# Binder design review: an ArsR family transcriptional regulator

The target is an ArsR family transcriptional regulator from Methanomicrobiales, possibly just one domain of it.

Target sequence: MSVCIIYHSETGTTRAVAELVAALIGTDLIEVKDLAGYSKLSMYLKGAPRAMQGKKADIEPAVIDVSGYDAVVVGTPVWAGNPTPAVNAAVAALVGIEGKAAVVFCTSGGAPGKTLETVKAMLADRGAVVRGAVAFTTRDVQKPEAVEALVNLVRPLVKTGQ

Starting minibinder, 89 residues: MTVEEMKAAVEEIAEHPGDPAAMVRGLIAISKELIADLEAEVKEEENEEIRAMKKRIIRGNKYIVALLRKKPDRIQSVILILRYSLSKL

The predicted pose of the binder on its target:
Amino acid sequence: MSVCIIYHSETGTTRAVAELVAALIGTDLIEVKDLAGYSKLSMYLKGAPRAMQGKKADIEPAVIDVSGYDAVVVGTPVWAGNPTPAVNAAVAALVGIEGKAAVVFCTSGGAPGKTLETVKAMLADRGAVVRGAVAFTTRDVQKPEAVEALVNLVRPLVKTGQ
Amino acid sequence: MTVEEMKAAVEEIAEHPGDPAAMVRGLIAISKELIADLEAEVKEEENEEIRAMKKRIIRGNKYIVALLRKKPDRIQSVILILRYSLSKL
Repeated sequence: MSVCIIYHSETGTTRAVAELVAALIGTDLIEVKDLAGYSKLSMYLKGAPRAMQGKKADIEPAVIDVSGYDAVVVGTPVWAGNPTPAVNAAVAALVGIEGKAAVVFCTSGGAPGKTLETVKAMLADRGAVVRGAVAFTTRDVQKPEAVEALVNLVRPLVKTGQ
Repeated sequence: MTVEEMKAAVEEIAEHPGDPAAMVRGLIAISKELIADLEAEVKEEENEEIRAMKKRIIRGNKYIVALLRKKPDRIQSVILILRYSLSKL
């Protein structure tokens, strides 16, 4: 395995995109769980303000060792135009990311804001080489053609054939 | 089932969610039939790009079957994978 997808998902949209890529290409998956736990209401009342402030959640797994991969993919929902606190924590928790290729994606019900830029900057600060980024709306995820851009960014990163 | 019939079946499940266990059984059945059809086609497929695409779809649908058996709440992911798979055929 040469690629790992690290993602946070509360409603399943980000998870579905990650699982599609893993199913078709054969990547590993690491779902990052925010230990706070959220309902729809608490995402708006607690999660979104924390995302706006750039906070880091307590997460499981607490350490994300990617030293055995050639590349990583980071997926996040968009909360108030930002990555989630779980993804902020996940990027900080990466071990072995320096020099690795990275691809970023996000899923949103509306405008993605600065989400992709923020995750790209965090990964670059950790020494990753960001190869590309794709934003999806919730509507886009329902259309197979819309996710093709991400599949095409990730497929060349896998060294073990098709 | 034809590819068009499989597409229609997936969309019926997506548009009219019912009993989750029945949805899981239906999605697994579609995936298994698609695997069987493509495994037969791959044996005869001379175009390397098309053969590789069919093999990726087989892999993705075997993933669906394993995923739903372990995590039956992944219906949203499975519908997306099936939509993608069928769109390539």

The site is largely helical. The target's A16, L20, A23, L24, P144 and V147 form a nonpolar surface, bordered by its charged R15, E19, E148 and R155. The binder meets it with helices 3 and 4 and the loop between them. All structures and effects on binding reported here come from computation, not experiment.

Each variant edits the current lead, initially the starting binder, and is compared with it.

## 1. Position 74

With R to Q at position 74, predicted affinity probably stays level with the current lead. In the loop, binder R74 forms a salt bridge with target E19 but sits near the like-charged target R15. Glutamine only grazes both. Target E19 also trades a hydrogen bond with binder S77 for one with binder Y63, so the gains and losses may cancel. The edit is not kept.

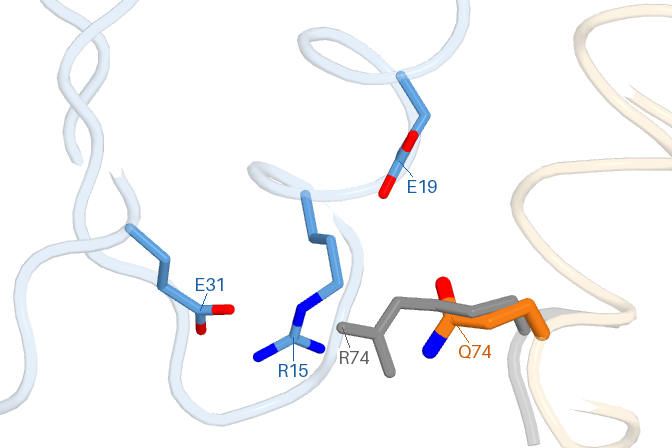
R to Q at position 74 near target R15 and E19, with the old side chain gray, the new one orange and target residues blue. Dashes in these pictures mark polar contacts in a single prediction; the text goes by what most predictions agree on, which may be fewer bonds.

## 2. Positions 56, 59 and 76

With R to E at position 56, R to V at position 59 and Q to I at position 76, the variant seems to bind about as strongly as the current lead in the model. On helix 3, binder E56 turns a like-charge pairing with target R155 into a salt bridge and packs on target L24, while V59 gives up the hydrogen bond to that leucine's backbone. On helix 4, binder I76 scarcely reaches target A16, and L80 loses target V17 and L20. The lead stands.

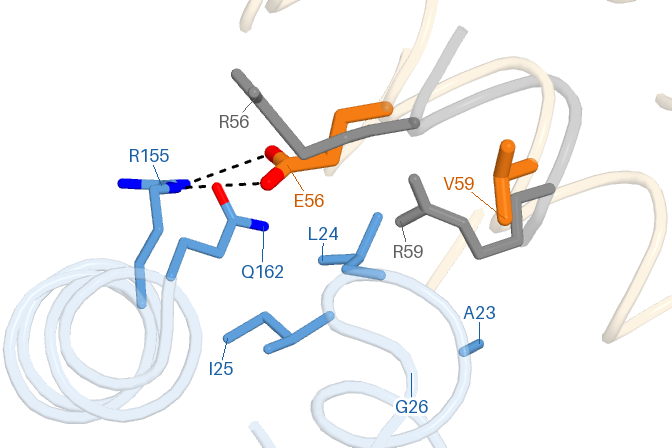
R to E at position 56 and R to V at position 59, near target A23, L24 and R155.

## 3. Positions 59, 81 and 88

For R to M at position 59, I to A at position 81 and K to R at position 88, the predicted verdict is reduced binding. Binder R88 preserves the salt bridge with target E148. However, M59 cannot hydrogen-bond to the backbone of target L24, and the small A81 gives up most of isoleucine's packing on target L20 and A23. Binder G60 also loses its backbone hydrogen bond to target A23. These losses may add up, and the variant is dropped.

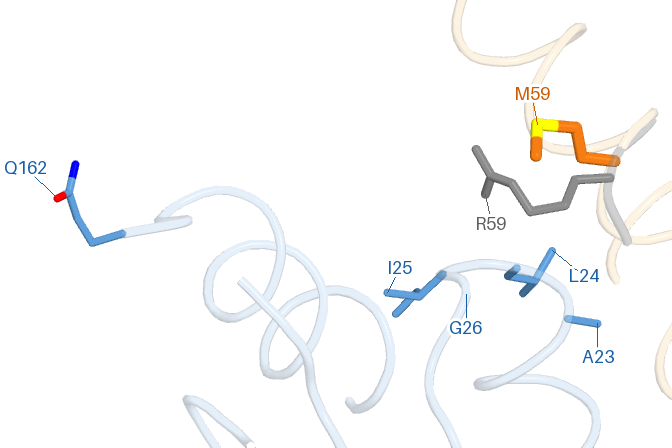
R to M at position 59, near target A23, L24 and G26.

## 4. Positions 67, 81 and 88

Under L to K at position 67, I to E at position 81 and K to E at position 88, interaction is predicted to be strongly disfavoured. No reliable pose emerges. In the lead's arrangement, binder K67 could suit target E19, but E81 would put a charge against nonpolar target L20, and E88 would face the like-charged target E148. Either glutamate could be costly.

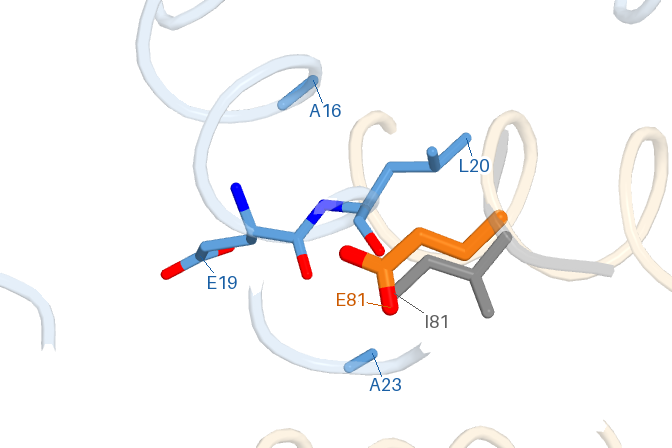
I to E at position 81, overlaid on the lead's pose near target L20 and A23.

## 5. Position 84

With Y to I at position 84, predicted affinity probably sinks far below the current lead. From helix 4, binder Y84 packs on target L20, L24, P144 and V147 and hydrogen-bonds to target E148. With isoleucine, the model cannot place the binder with confidence. A shorter, branched side chain presumably cannot cover the surface that the ring spans.

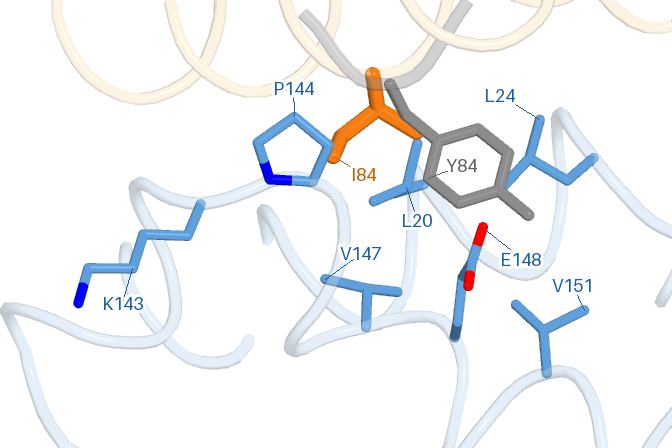
Y to I at position 84, near target L24, P144, V147 and E148.

## 6. Positions 63, 81 and 88

With Y to F at position 63, I to V at position 81 and K to M at position 88, the variant seems to bind more strongly than the current lead in the model. Binder F63 still rests on target A23, V81 keeps target L20, and M88 gives up the salt bridge with target E148. Binder L80 shifts from target V17 and L20 toward Q142. The more nonpolar face may suit the site, but no edit can take individual credit. This variant becomes the current lead.

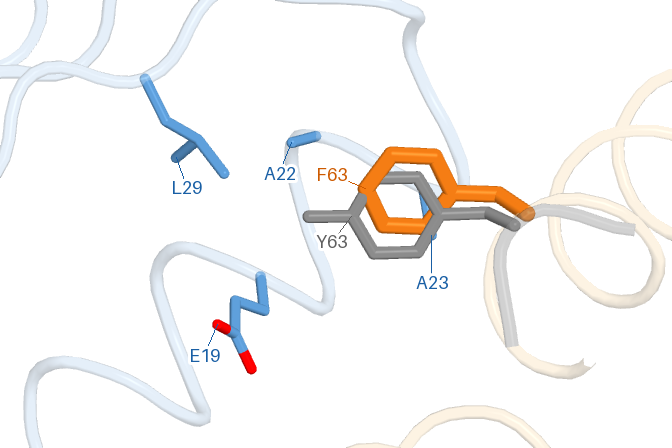
Y to F at position 63, near target E19, A22 and A23.

## 7. Positions 67 and 84

For L to H at position 67 and Y to L at position 84, the predicted verdict is greatly reduced binding, with no dependable pose. In the current lead, binder L67 only brushes target E19, whereas Y84 packs on target L24, V147, E148 and V151. Given the earlier isoleucine result, losing the ring is the likelier cause.

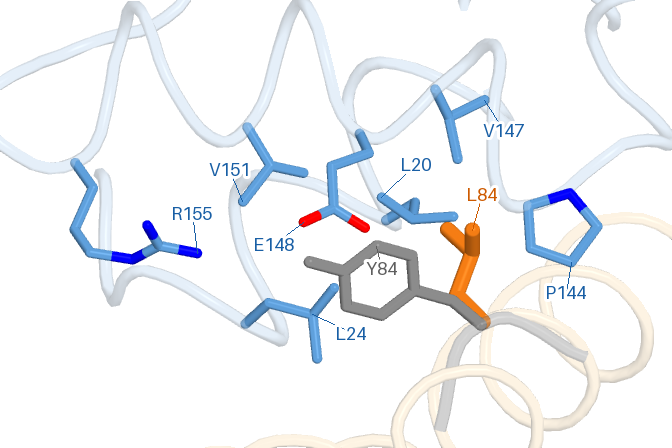
Y to L at position 84, overlaid on the lead's pose near target L24, V147 and V151.

## 8. Positions 74, 80 and 81

Under R to Y at position 74, L to I at position 80 and V to M at position 81, interaction is expected to be strongly disfavoured. The variant has no trustworthy pose. It removes the salt bridge to target E19, changes the branching beside target A16 and Q142, and lengthens the side chain against target L20. Since glutamine is tolerated at binder position 74, the lost bridge alone seems an insufficient explanation.

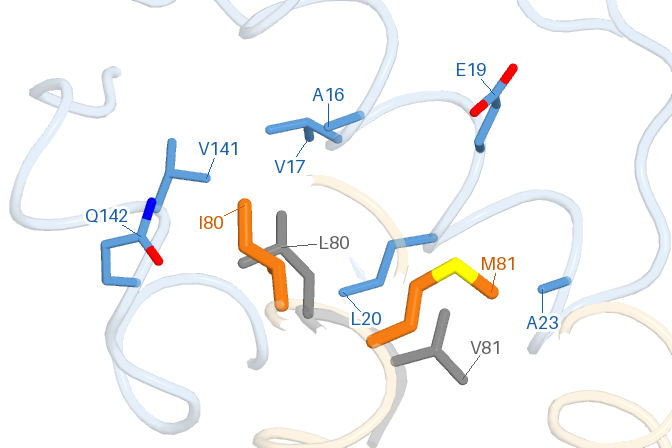
L to I at position 80 and V to M at position 81, overlaid on the lead's pose near target A16, L20 and Q142.

## 9. Position 56

With R to D at position 56, predicted affinity probably falls below the current lead. Aspartate forms a salt bridge with target R155 but lacks arginine's packing against it, and binder Y84 loses target V151. Packing may matter more here than charge: the longer glutamate, part of an earlier variant that held level, both forms the bridge and packs on target L24.

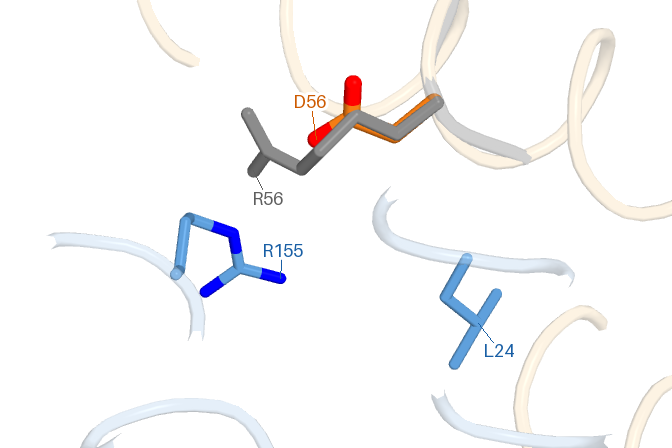
R to D at position 56, near target L24 and R155.

## 10. Position 60

With G to L at position 60, the variant seems to bind far less strongly than the current lead in the model. Leucine packs on target A23 and L24, which glycine only skims. Yet helix 4's contacts rearrange: binder L80 and Y84 gain target L20, while L80 and R83 lose target Q142 and Y84 loses target V151. The added bulk probably disturbs the close fit of helix 3.

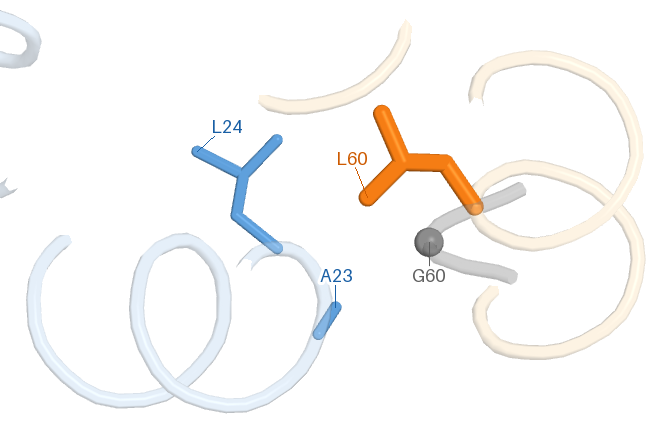
G to L at position 60, near target A23 and L24.

## 11. Positions 74 and 83

For R to Y at position 74 and R to E at position 83, the predicted verdict is sharply reduced binding, and the binder's placement is uncertain. The edits remove the arginines that pair with target E19 and hydrogen-bond to target Q142. Both variants carrying binder Y74 fare badly, though neither isolates it.

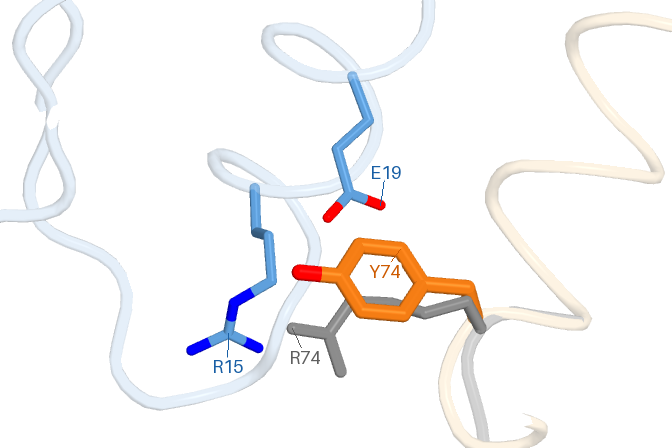
R to Y at position 74, overlaid on the lead's pose near target R15 and E19.

## 12. Positions 80 and 83

Under L to M at position 80 and R to S at position 83, interaction is predicted to be disfavoured. Binder M80 keeps target A16 and reaches target V17, L20 and V141, but leaves Q142. The short S83 loses the hydrogen bond to target Q142 and only grazes target P144. The extra nonpolar packing apparently does not repay those losses.

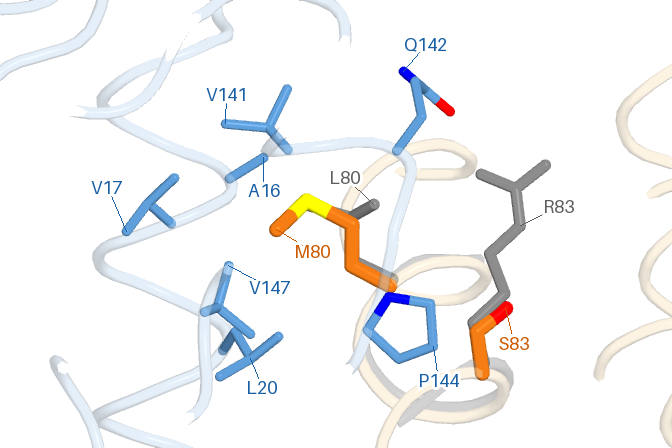
L to M at position 80 and R to S at position 83, near target A16, L20, Q142 and P144.

## 13. Positions 35 and 43

With I to V at position 35 and K to E at position 43, predicted affinity probably rises above the current lead. Both lie on binder helix 2, with no stable target contact before or after, so the contacts do not explain the gain. This variant becomes the current lead.

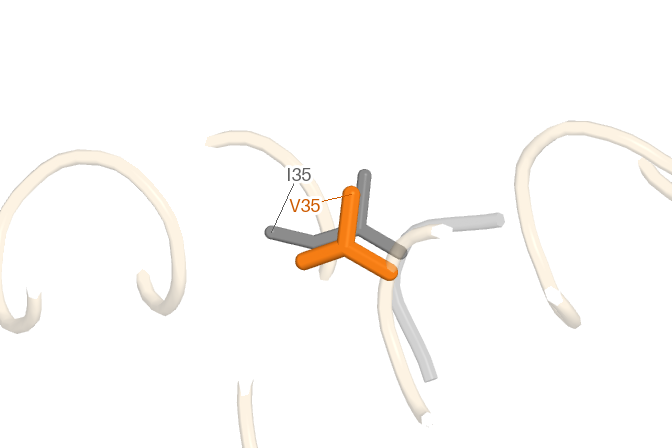
I to V at position 35, with no target residue close enough to draw.

## 14. Positions 16, 53 and 81

With H to N at position 16, M to E at position 53 and V to I at position 81, the variant seems to bind far more weakly than the current lead in the model, and its pose is unreliable. Binder H16, in a loop, and M53, on helix 3, have no lasting target contact. Binder I81 restores a residue that packs on target L20 in the starting design. The contacts offer no clear cause.

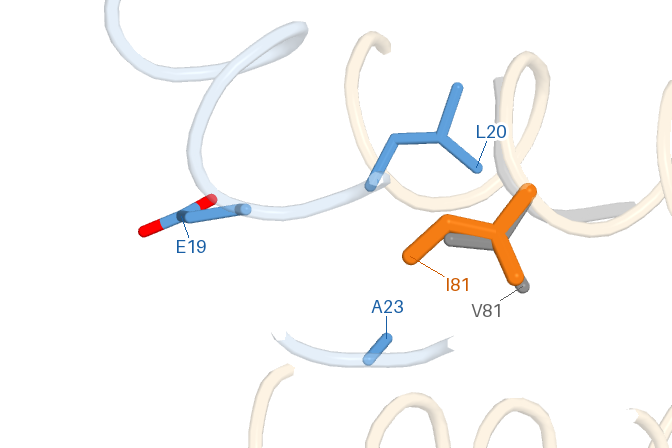
V to I at position 81, near target L20 and A23.

## 15. Positions 59, 74 and 87

For R to F at position 59, R to K at position 74 and S to N at position 87, the predicted verdict is much reduced binding, without a credible pose. Phenylalanine cannot hydrogen-bond to the backbone of target L24, lysine keeps the charge facing target E19 but alters its geometry, and asparagine adds bulk beside target P144. Their effects cannot be separated.

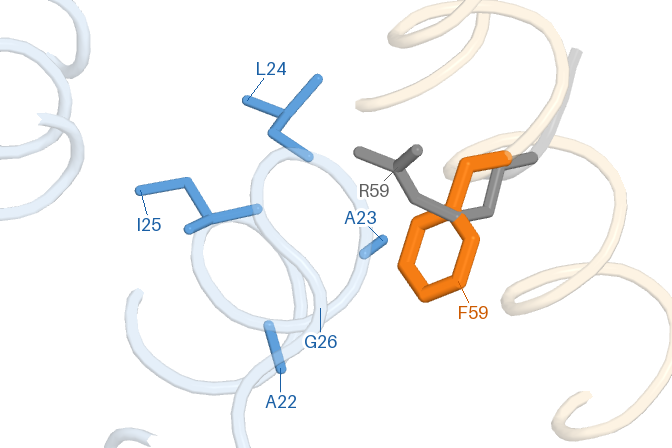
R to F at position 59, near target A23, L24 and G26.

## 16. Positions 59 and 81

Under R to A at position 59 and V to E at position 81, interaction is expected to be heavily disfavoured. No convincing pose results. Alanine cannot make the hydrogen bond to target L24, though an earlier variant holds level without it. The stronger suspect is binder E81, which again would bury a charge against target L20.

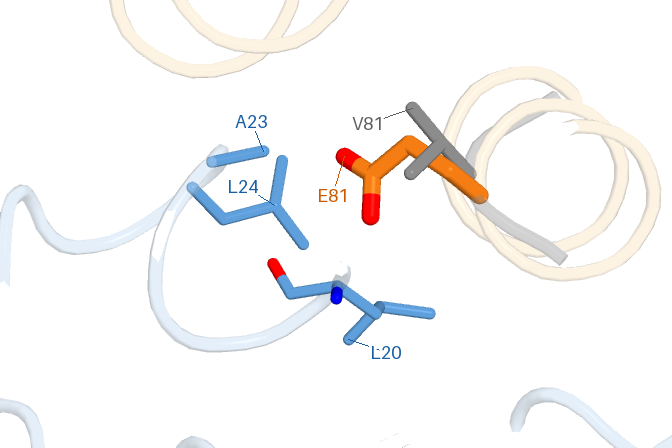
V to E at position 81, overlaid on the lead's pose near target L20, A23 and L24.

## 17. Positions 63 and 67

With F to M at position 63 and L to F at position 67, predicted affinity probably drops far below the current lead. These helix 3 positions still pack on target A23 and E19, respectively. Binder I64 gains target A23, while Y84 loses target P144. Such modest contact changes do not account for so large a fall.

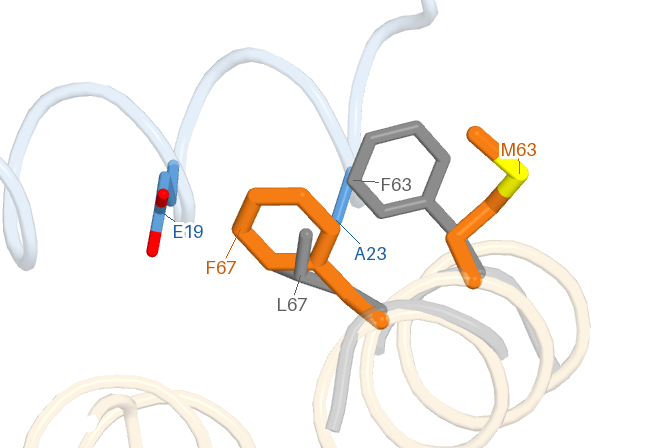
F to M at position 63 and L to F at position 67, near target E19 and A23.

## 18. Position 78

With V to G at position 78, the variant seems to bind more strongly than the current lead in the model. Neither residue at this helix 4 position holds a target contact. Glycine usually destabilises helices, and the contacts leave the gain unexplained. The edit is kept.

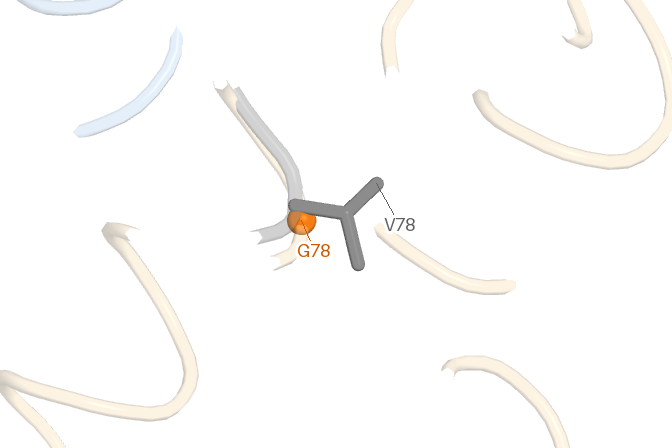
V to G at position 78, with no target residue close enough to draw.

## The final design

Variant 18 is the best overall, carrying the edits from variants 6 and 13 along with its own. It has a confidently modelled interface and is predicted to bind far better than the start.

Final sequence: MTVEEMKAAVEEIAEHPGDPAAMVRGLIAISKELVADLEAEVEEEENEEIRAMKKRIIRGNKFIVALLRKKPDRIQSGILVLRYSLSML

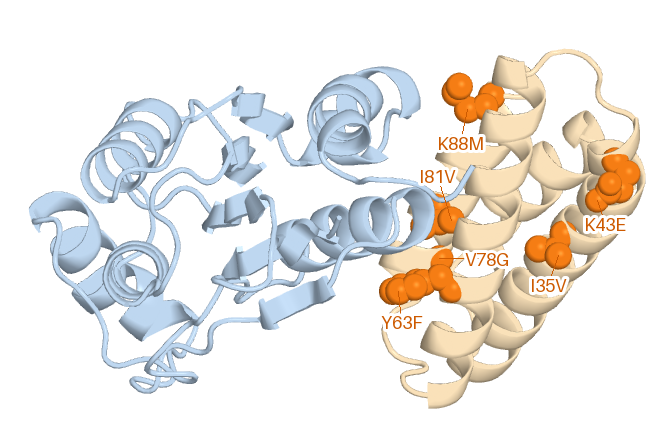
The final complex, with the target pale blue, the binder pale orange and side chains that differ from the start as orange spheres.

## What this target wants

The predictions favor a nonpolar centre with little spare room. Binder Y84 covers target L24, P144, V147, E148 and V151, while G60 lets helix 3 approach closely enough for a backbone hydrogen bond with target A23. Single edits support keeping both. Binder F63 on target A23, L80 on target A16 and V141, and V81 on target L20 complete the centre, though the evidence for them comes from combined edits.

At the rim, the best design pairs binder R74 and S77 with target E19, R59 with the backbone of target L24, and R83 with target Q142. Positions 59 and 74 each tolerate a substitution in one variant, and the starting salt bridge to target E148 appears dispensable.

The predictions argue against aliphatic replacements at binder position 84, bulk at 60, aspartate at 56 and probably negative charge at 81. They also favor exploring beyond the interface, since edits at 35 and 43 together, and at 78 alone, improve computed binding without steady target contact.